The target is a nucleotidyltransferase from the Patescibacteria group; the sequence shown may be only one domain of it.

Target sequence: MSKLEALFQQFQKAVARLKDVLEQEKNEYIRDSAIQRFEFTFDLSWKLIKTFLEENRGVICASPKGCFREAYAQSVLDYDEGWIEMTDTRNKTAHIYREELADEIYSKLSVYLNLFNELIEKLEKLSEN

Starting binder sequence: GEEEEERRRLEALAAVLKEFIRKYIEENAGDDSERMRTLRSYFKGFGDDPEDIVIIWLIFFAD

Modelled complex:
């Protein structure tokens, strides 16, 4: 199994686990678990994109926003300000000092889940062609 | 059957990776970079799940 195949397989599993936690009745523990699952899934998403671009487009990116911009330029992502916002949200998760911030982040996770699913669909389509 | 064998292989791989990551964290105990803080946080939170250990390894070590 190649590095790219392993990353893609694990990304799909991470997305499924995030989806599962978001389907649970919200409480403090579910919220915090969902945020951790989001952090994990986000970190994996841009590593996956980085590897895909290096292997299939011959381009290098070195940061989340850089990789998302390059992925758009290479037609791996459709343009969506959500990927840029998601990066800012991910940076905030390192410094959650208030319940209101945690609740705010949690409220965005379903929209972010949709973006992760769109990436899966796009990469599946690109690997078929 | 084949699903049980795949789970056993995953658990064996995860055990090897977990020990590697544990030793790496220990050997770098003085490193307070954002990367190392994140690795320690993920290992603490997800380190008992074989699939999550593979994900941690992929994020931090598979370059």
């Amino acid at each position: 199994m190649s590095k790219l195949e392993a990353l893609f397989q694990q990304f799909q599993k991470a997305v499924a686990r995030l989806k599962d936690v978001l389907e649970q009745e919200k409480n403090e523990y579910i919220r915090d678990s969902a945020i951790q699952r989001f952090e994990f899934t986000f970190d994996l998403s841009w590593k996956l994109i980085k590897t895909f671009l290096e292997e299939n487009r011959g381009v290098i990116c070195a940061s989340p926003k850089g990789c998302f911009r390059e992925a758009y330029a290479q037609s791996v992502l459709d343009y969506d300000e959500g990927w840029i916002e998601m990066t800012d949200t991910r940076n905030k998760t390192a410094h959650i000092y208030r319940e209101e911030l945690a609740d705010e982040i949690y409220s965005k996770l379903s929209v972010y889940l949709n973006l992760f699913n769109e990436l899966i669909e796009k990469l599946e389509k690109l690997s078929e062609n | 059957g084949e699903e049980e064998e795949e789970r056993r292989r995953l658990e064996a791989l995860a055990a090897v990776l977990k020990e590697f990551i544990r030793k790496y964290i220990e050997e770098n105990a003085g490193d307070d970079s954002e990367r190392m803080r994140t690795l320690r946080s993920y290992f603490k939170g997800f380190g008992d799940d074989p699939e999550d250990i593979v994900i941690i390894w992929l994020i931090f070590f598979a370059d």

Every structure and every effect on binding described below was calculated by computer; none was measured at the bench.

## Mutant 1: p.Glu51Asp

The first substitution, p.Glu51Asp, lay in helix 3 of the binder. Glu51 rested against the target's Lys13 and formed salt bridges with the target's Lys13 and Arg17. Aspartate carries the same negative charge on a side chain one carbon shorter.

The binder was changed by p.Glu51Asp; what followed for predicted binding was enhancement. The substitution was kept, and the template now carried Asp51.

Asp51 held both salt bridges and lay against Arg17 as well as Lys13. Elsewhere, the binder's Ser41 gained a hydrogen bond to the target's Gln36. A likely reason is that the shorter acid kept the charge these two basic residues call for while sitting closer to them.

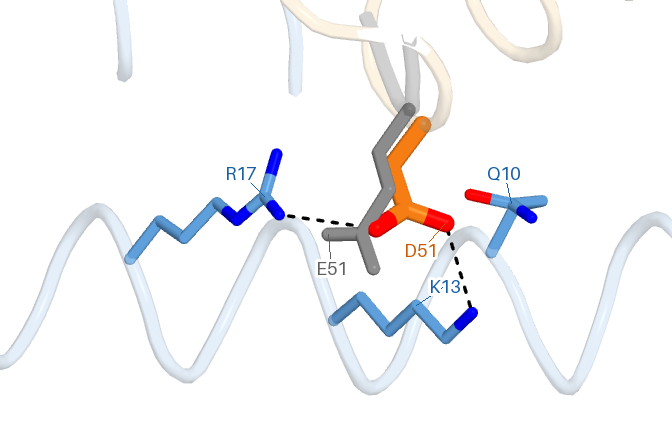
Close-up of p.Glu51Asp with the target's Gln10, Lys13 and Arg17; the old side chain is gray, the new one orange and the target's residues blue. Throughout, dashed lines are the polar contacts of just the one model drawn; only those that persist from model to model count as bonds in the text.

## Mutant 2: p.Ile55Ala

One helical turn further along helix 3, p.Ile55Ala replaced a large, branched hydrophobic side chain with a single methyl group. Ile55 had been in contact with Gln10, Phe40 and Leu44 of the target.

Of the two, the template and the Ala55 variant, the predicted better binder of the target was the variant, by a wide margin. Ala55 joined Asp51 in the template.

Ala55 still touched all three target residues. The binder's Asp51 gained a hydrogen bond to Gln10 and kept its salt bridges, though it no longer lay against the side chain of Arg17. The small residue probably relieved crowding at a place where the helix runs close to the target.

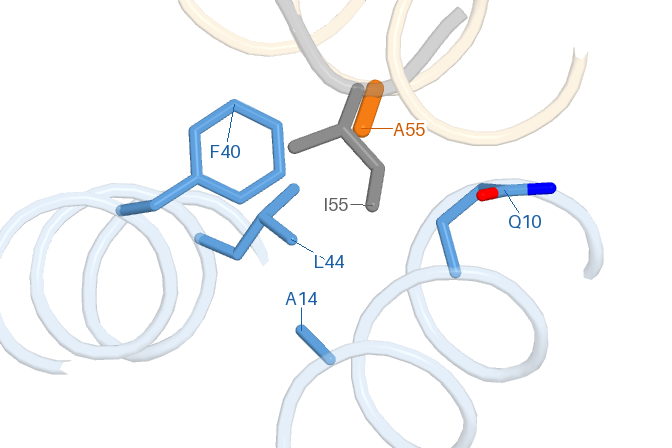
Close-up of p.Ile55Ala with the target's Gln10, Ala14, Phe40 and Leu44.

## Mutant 3: p.Tyr42Leu

Tyr42 sat in helix 2 of the binder. Its side chain made hydrogen bonds to the backbone of the target's Glu39 and Phe40 and to Asp43 and Arg90, and it lay against Glu39, Phe40 and Asp43. The substitution p.Tyr42Leu kept a hydrophobic side chain but removed both the ring and the hydroxyl group.

Entry — p.Tyr42Leu, binder against the target: a large predicted regression from the template, which therefore kept Tyr42.

Leu42 touched only Phe40, and the hydrogen bond from Ser41 to Gln36 was lost too. The probable cause is polarity: leucine's side chain cannot form hydrogen bonds, so every one that Tyr42 had made disappeared.

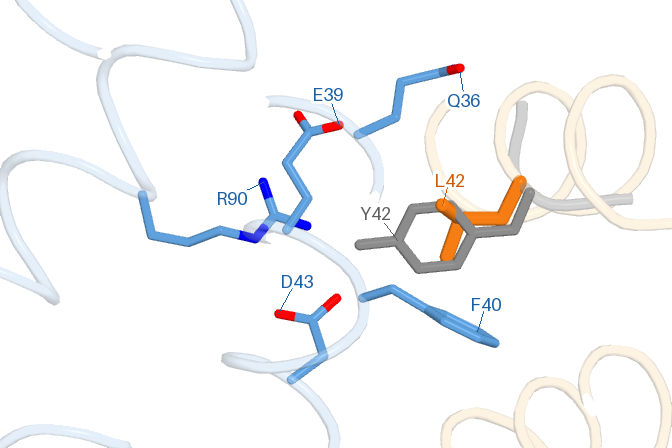
Close-up of p.Tyr42Leu with the target's Gln36, Glu39, Phe40, Asp43 and Arg90.

## Mutant 4: p.Phe46Val

Phe46, one turn after Tyr42 in helix 2, covered the target's Gln36, Arg37 and Phe40 with its aromatic ring. The substitution p.Phe46Val left a much smaller hydrophobic side chain in its place.

There was reason to expect that p.Phe46Val made binding to the target weaker, and markedly so. The template was unchanged.

In the model, Val46 had no lasting contact with the target. Three neighboring interactions went as well: the hydrogen bond from Ser41 to Gln36, the one from Tyr42 to the backbone of Phe40, and the salt bridge between the binder's Asp49 and the target's Arg17. Valine was probably too small to reach the surface that the phenylalanine ring had covered.

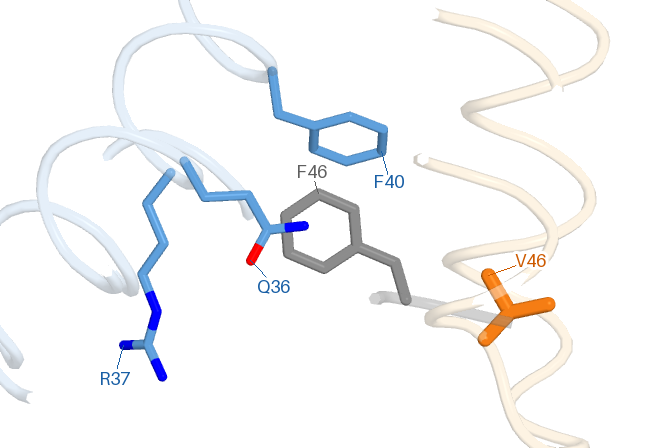
Close-up of p.Phe46Val with the target's Gln36, Arg37 and Phe40.

## Mutant 5: p.Ala55Val

This mutant returned to position 55 in helix 3, where Ala55 was in contact with Gln10, Phe40 and Leu44 of the target. The substitution p.Ala55Val restored part of the bulk that isoleucine had once supplied.

The binder was changed by p.Ala55Val; what followed for predicted binding was severe impairment. Ala55 stayed in the template.

Val55 touched the same three target residues, so its own contacts do not account for the result. The one recorded loss was nearby, where the binder's Leu58 no longer reached Gln10. Taken with the earlier change from isoleucine to alanine, this suggests that side chains larger than a methyl group are crowded here.

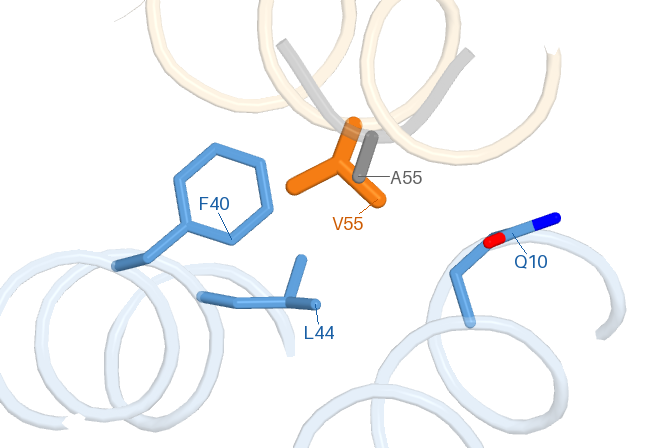
Close-up of p.Ala55Val with the target's Gln10, Phe40 and Leu44.

## Mutant 6: p.Thr38Lys with p.Asp49Asn

Two substitutions were made together. Thr38, in helix 2, grazed the target's Asp43 and Arg90, and p.Thr38Lys gave it a long, positively charged side chain. Asp49, in the loop between helices 2 and 3, formed a salt bridge with the target's Arg17, and p.Asp49Asn removed its charge.

Of the two, the template and the double variant, the predicted better binder of the target was the template. Neither substitution was carried forward.

Lys38 came close to Arg90, placing two positive charges near each other, while Asn49 kept only a slight contact with Arg17. Either the repulsion or the lost salt bridge could have contributed, and this mutant alone cannot separate them.

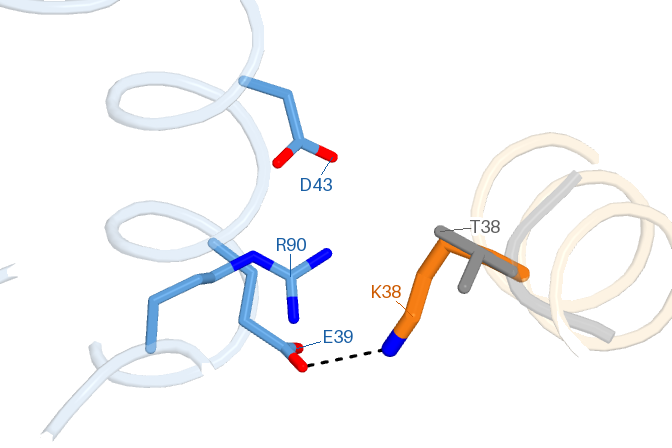
Close-up of p.Thr38Lys with the target's Glu39, Asp43 and Arg90.

## Mutant 7: p.Trp57Tyr

Trp57 belonged to helix 3 but made no lasting contact with the target. The substitution p.Trp57Tyr exchanged one large aromatic residue for a smaller one that carries a hydroxyl group.

Entry — p.Trp57Tyr, binder against the target: no real change from the template was predicted, and Trp57 was retained.

Tyr57 made no lasting contact with the target either, and no other contact was gained or lost. The simplest reading is that this side chain lies away from the interface, so its identity matters little to binding.

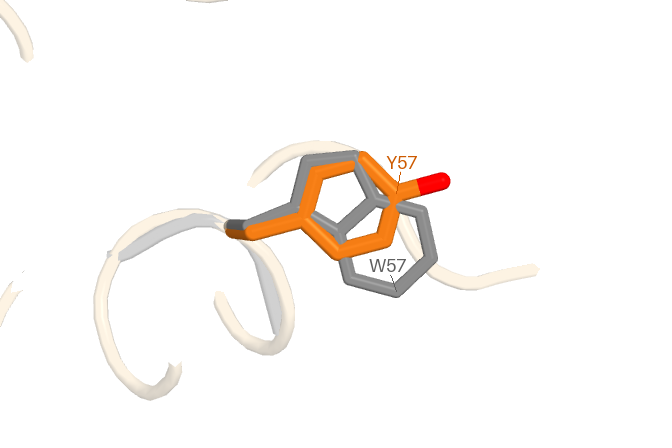
Close-up of p.Trp57Tyr; no target residue is close enough to be drawn.

## Mutant 8: p.Arg9Glu

Arg9 sat in helix 1 and had no lasting contact with the target. The substitution p.Arg9Glu reversed its charge from positive to negative.

There was reason to expect that p.Arg9Glu made binding to the target neither stronger nor weaker. The template kept Arg9.

Glu9 was likewise out of contact, and the rest of the interface was unaltered. Even a full reversal of charge seems to count for little when no target residue is near enough to feel it strongly.

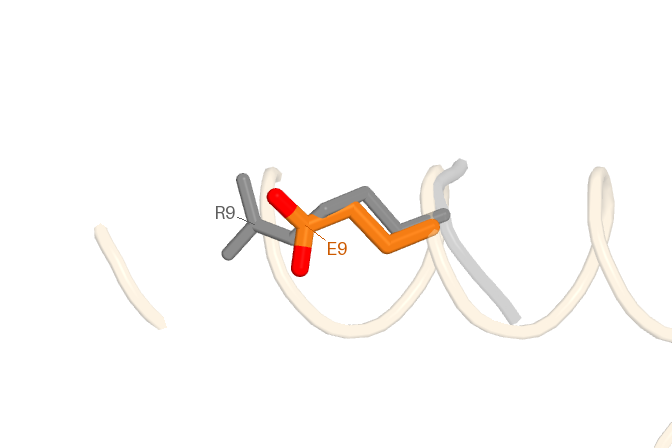
Close-up of p.Arg9Glu; no target residue is close enough to be drawn.

## Mutant 9: p.Asp52Leu

Asp52, beside Asp51 in helix 3, formed salt bridges with the target's Arg17 and Arg37 and lay against its Phe40. The substitution p.Asp52Leu replaced this charged side chain with a hydrophobic one.

The binder was changed by p.Asp52Leu; what followed for predicted binding was impairment. Asp52 remained in the template.

Leu52 lay against Arg17 and Phe40 but could form no salt bridge. The damage spread to its neighbors: Asp49 and Asp51 both lost their salt bridges with Arg17, and Asp51 lost its hydrogen bond to Gln10. The likely reason is the missing negative charge, since contact with Phe40 survived and did not make up for it.

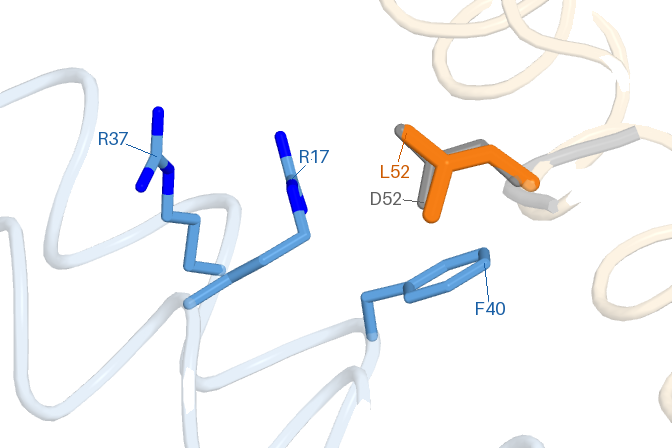
Close-up of p.Asp52Leu with the target's Arg17, Arg37 and Phe40.

## Mutant 10: p.Glu34Gln with p.Phe46Glu

Both substitutions fell in helix 2. Glu34 made only slight contact with the target's Ala94, and p.Glu34Gln neutralized it. Phe46 covered Gln36, Arg37 and Phe40 of the target, and p.Phe46Glu put a charged side chain there instead.

Of the two, the template and this double variant, the predicted better binder of the target was again the template. Both original residues were kept.

Gln34 grazed Ala94 and the target's His95, much as before. Glu46 made no lasting contact, and the interface also lost the hydrogen bond from Ser41 to Gln36 and the salt bridges from Asp49 and Asp51 to Arg17. The contacts point toward the loss of the aromatic ring, but the two substitutions were not tested apart.

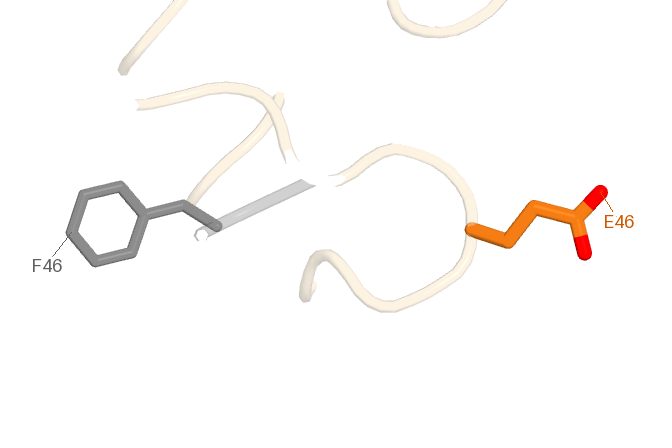
Close-up of p.Phe46Glu, with the old binder laid onto the new pose; no target residue is close enough to be drawn.

## Mutant 11: p.Asp49Asn

Here p.Asp49Asn, earlier paired with p.Thr38Lys, was made alone. Asp49 formed its loop salt bridge with the target's Arg17; asparagine is nearly the same size but uncharged.

Entry — p.Asp49Asn, binder against the target: predicted to be about level with the template, which kept Asp49.

Asn49 only brushed Arg17, so the salt bridge was gone at little apparent cost. One possible reason is that Asp51 and Asp52 still supplied negative charge to the same arginine. The result also suggests that p.Thr38Lys accounted for most of the harm in the earlier pair, although that substitution was never made alone.

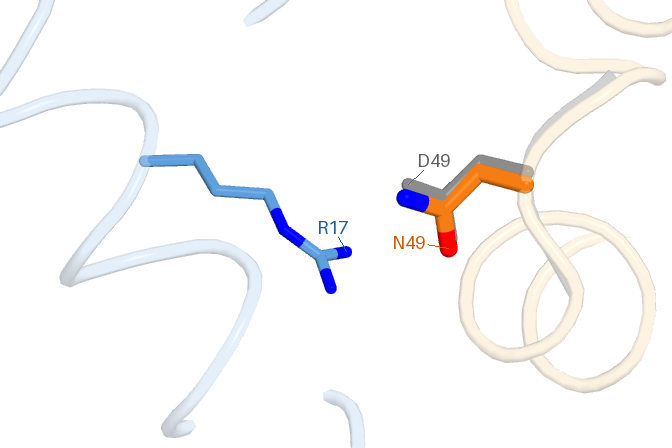
Close-up of p.Asp49Asn with the target's Arg17.

## Mutant 12: p.Leu58Val

Leu58, in helix 3, touched Ala6, Leu7 and Gln10 of the target. The substitution p.Leu58Val kept the hydrophobic character but shortened the side chain by one carbon.

There was reason to expect that p.Leu58Val made binding to the target much weaker. Leu58 stayed in the template.

Val58 touched only Leu7, and Asp51 lost its hydrogen bond to Gln10. Since polarity hardly changed, reach is the probable reason: the shorter side chain no longer spanned the patch that leucine had covered.

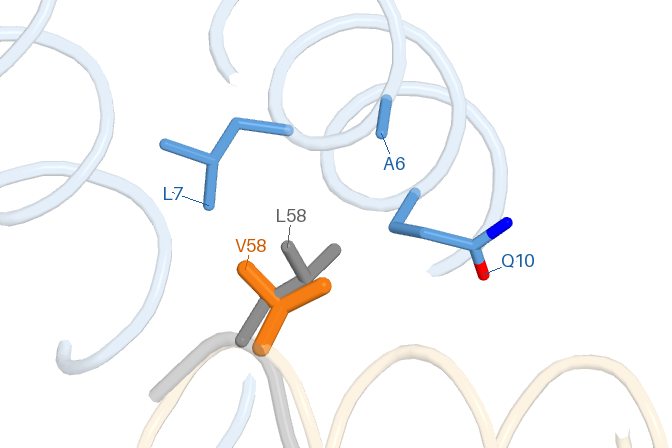
Close-up of p.Leu58Val with the target's Ala6, Leu7 and Gln10.

## Mutant 13: p.Phe46Trp with p.Asp49Leu

This mutant paired p.Phe46Trp, a larger aromatic residue in helix 2, with p.Asp49Leu, a hydrophobic residue in the loop. Phe46 covered the target's Gln36, Arg37 and Phe40, and Asp49 formed a salt bridge with its Arg17.

The binder was changed by p.Phe46Trp and p.Asp49Leu; what followed for predicted binding was heavy impairment. The template kept both Phe46 and Asp49.

Trp46 lay against Arg17, Arg37 and Phe40 but no longer against Gln36, and Leu49 had no lasting contact. Also lost were the hydrogen bond from Ser41 to Gln36 and the salt bridges from Asp51 to Arg17 and from Asp52 to Arg37. The larger ring may have disturbed this charged network, but the share owed to each substitution remains unknown.

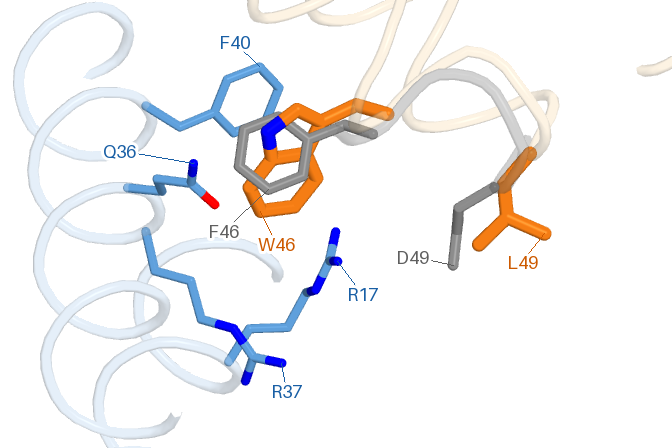
Close-up of p.Phe46Trp and p.Asp49Leu with the target's Arg17, Gln36, Arg37 and Phe40.

## Mutant 14: p.Ala62Trp

Ala62 sat in the loop near the binder's C-terminus. Its backbone made a hydrogen bond to the target's Lys3, and the residue also lay against that lysine. The substitution p.Ala62Trp introduced the largest of the natural side chains.

Of the two, the template and the Trp62 variant, the predicted better binder of the target was the template. Ala62 was retained.

Trp62 kept the backbone hydrogen bond and the contact with Lys3, and the backbone of Ser41 gained a hydrogen bond to Gln36. Nothing in these contacts explains the poorer prediction.

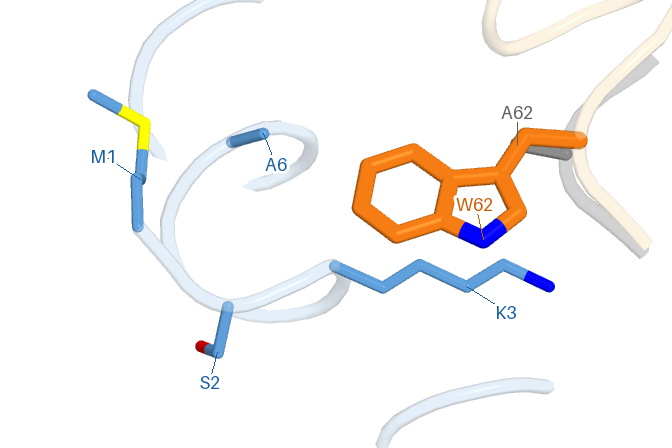
Close-up of p.Ala62Trp with the target's Met1, Ser2, Lys3 and Ala6.

## Mutant 15: p.Tyr42Phe with p.Ala55Glu

In helix 2, p.Tyr42Phe removed only the hydroxyl group from a residue that formed hydrogen bonds with Glu39, Phe40, Asp43 and Arg90 of the target. In helix 3, p.Ala55Glu put a longer, charged side chain where Ala55 touched Gln10, Phe40 and Leu44.

Entry — p.Tyr42Phe with p.Ala55Glu, binder against the target: a large predicted regression from the template, which kept Tyr42 and Ala55.

The model did not settle on a reliable arrangement of this binder on the target, so no new contacts can be described. Lost hydrogen bonding at position 42 and added bulk and charge at position 55 are both plausible causes, and the pair does not tell them apart.

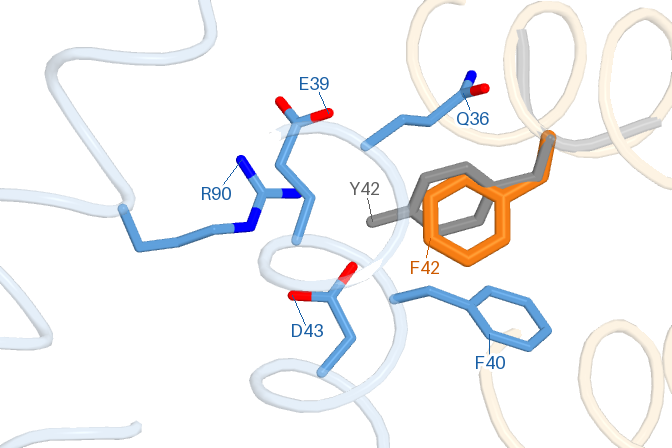
Close-up of p.Tyr42Phe, with the variant laid onto the earlier design's pose, and the target's Gln36, Glu39, Phe40, Asp43 and Arg90.

## Mutant 16: p.Glu19Pro with p.Gly45Ala

Neither position in this pair made much contact with the target. Glu19 sat in helix 1, away from the interface, and p.Glu19Pro gave it a rigid, uncharged ring. Gly45, in helix 2, came only slightly near the target's Gln36, and p.Gly45Ala added a methyl group.

There was reason to expect that p.Glu19Pro and p.Gly45Ala together made binding to the target stronger. Both were carried forward, so the template now held Asp51, Ala55, Pro19 and Ala45.

The contacts do not explain the gain. Pro19 remained out of reach and Ala45 only grazed Gln36, while Tyr42 lost its contact with Asp43's side chain and Val54 its contact with Gln10. The binder's Arg7 even came near the target's Lys13, a residue of like charge. Nor can credit be divided between the two substitutions.

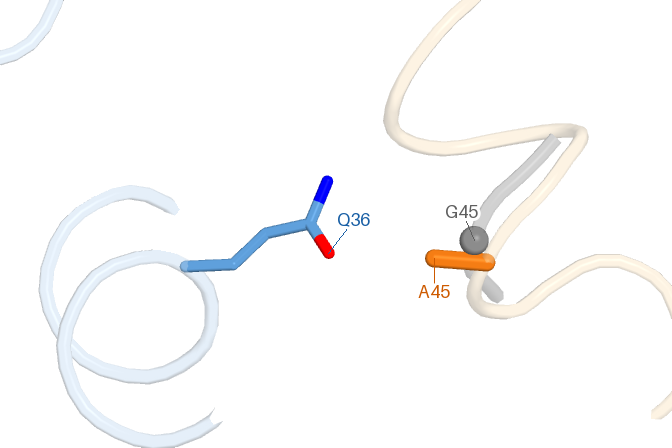
Close-up of p.Gly45Ala with the target's Gln36.

## Mutant 17: p.Arg37Ala

This substitution concerned the binder's own Arg37, in helix 2, not the target's Arg37. The binder's residue had no lasting contact with the target, and p.Arg37Ala removed its length and its charge.

The binder was changed by p.Arg37Ala; what followed for predicted binding was no net effect. The template kept its arginine.

Ala37 made no lasting contact either, although the binder's Tyr42 again lay against the target's Asp43. The side chain at position 37 probably matters little because it does not take part in the interface.

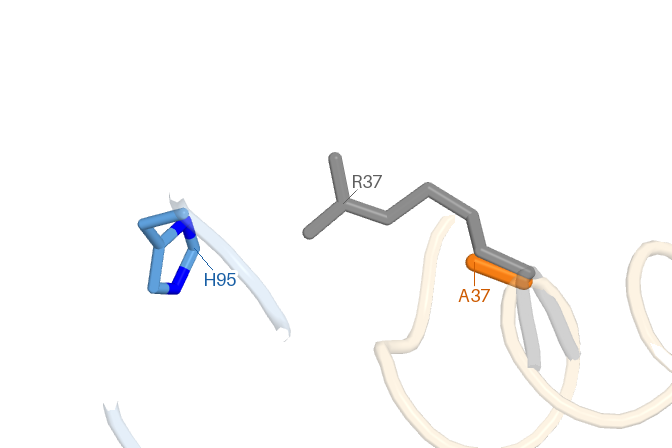
Close-up of p.Arg37Ala with the target's His95.

## Mutant 18: p.Asp52Glu

Asp52 in helix 3 still joined the target's Arg17 and Arg37 by salt bridges and touched its Phe40. Unlike the earlier leucine, p.Asp52Glu preserved the negative charge and lengthened the side chain by one carbon.

Of the two, the template and the Glu52 variant, the predicted better binder of the target was neither. Asp52 was left in place.

Glu52 kept both salt bridges and lay against Arg17 rather than Phe40, while Val54 regained its contact with Gln10. With the leucine result in mind, negative charge seems to matter more here than the exact length of the acid.

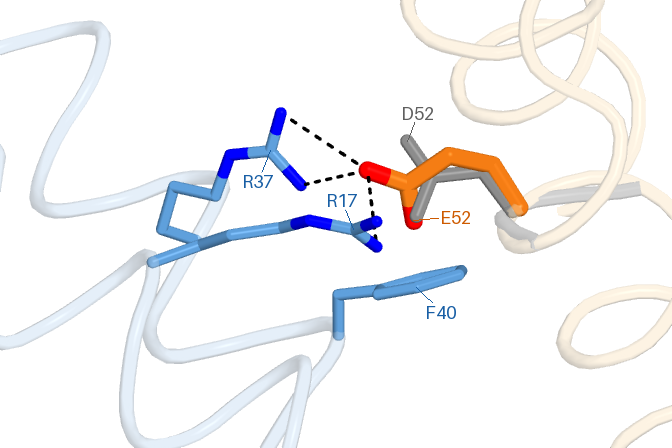
Close-up of p.Asp52Glu with the target's Arg17, Arg37 and Phe40.

## Mutant 19: p.Glu6Arg

Glu6, near the start of helix 1, lay against the target's Met1 and made a hydrogen bond to its Gln9. The substitution p.Glu6Arg reversed the charge and lengthened the side chain.

Entry — p.Glu6Arg, binder against the target: no meaningful change from the template was predicted, and Glu6 was kept.

Arg6 still lay against Met1 but lost the hydrogen bond to Gln9. That bond probably contributed little, since its loss left the prediction almost where it was.

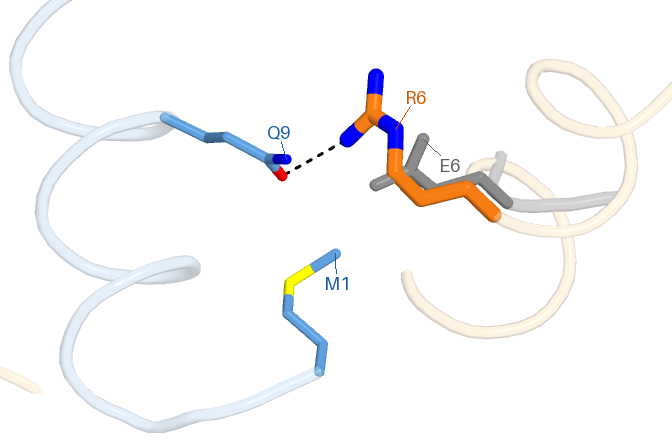
Close-up of p.Glu6Arg with the target's Met1 and Gln9.

## The final design

The best design overall was the template that emerged from mutant 16. It differed from the starting binder by p.Glu19Pro, p.Gly45Ala, p.Glu51Asp and p.Ile55Ala, and was predicted to bind far better than the start.

Final binder sequence: GEEEEERRRLEALAAVLKPFIRKYIEENAGDDSERMRTLRSYFKAFGDDPDDIVAIWLIFFAD

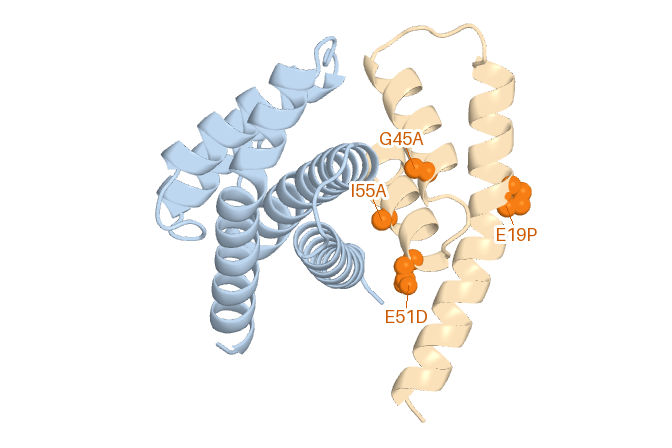
The whole final complex, with the target in pale blue, the binder in pale orange, and the side chains that differ from the start as orange spheres.

## What this target asks of a binder

The predictions favored a binder whose helices 2 and 3 combine well-fitted hydrophobic contacts with negative charge. In helix 2, position 42 called for tyrosine, which both covers the target's Phe40 and forms hydrogen bonds around it; leucine was much worse. Position 46 called for phenylalanine. Valine alone was much worse, and glutamate and tryptophan also fared badly, though each was tested only alongside a second substitution.

In helix 3, position 55 favored alanine: isoleucine and valine were both far poorer, and glutamate failed in a pair. Position 58 needed the full length of leucine. Positions 51 and 52 faced the target's Lys13, Arg17 and Arg37 and suited acids. Aspartate was preferred to glutamate at 51, either acid served at 52, and leucine at 52 was worse. The acid at position 49 seemed dispensable, since asparagine did as well.

The predictions advised against tryptophan at position 62 and, less certainly, against a positive charge at position 38, near the target's Arg90. Positions 9, 37 and 57 lay outside the interface and tolerated the changes tried, as did position 6 at its edge. Proline at 19 and alanine at 45 helped as a pair, for reasons the contacts do not reveal.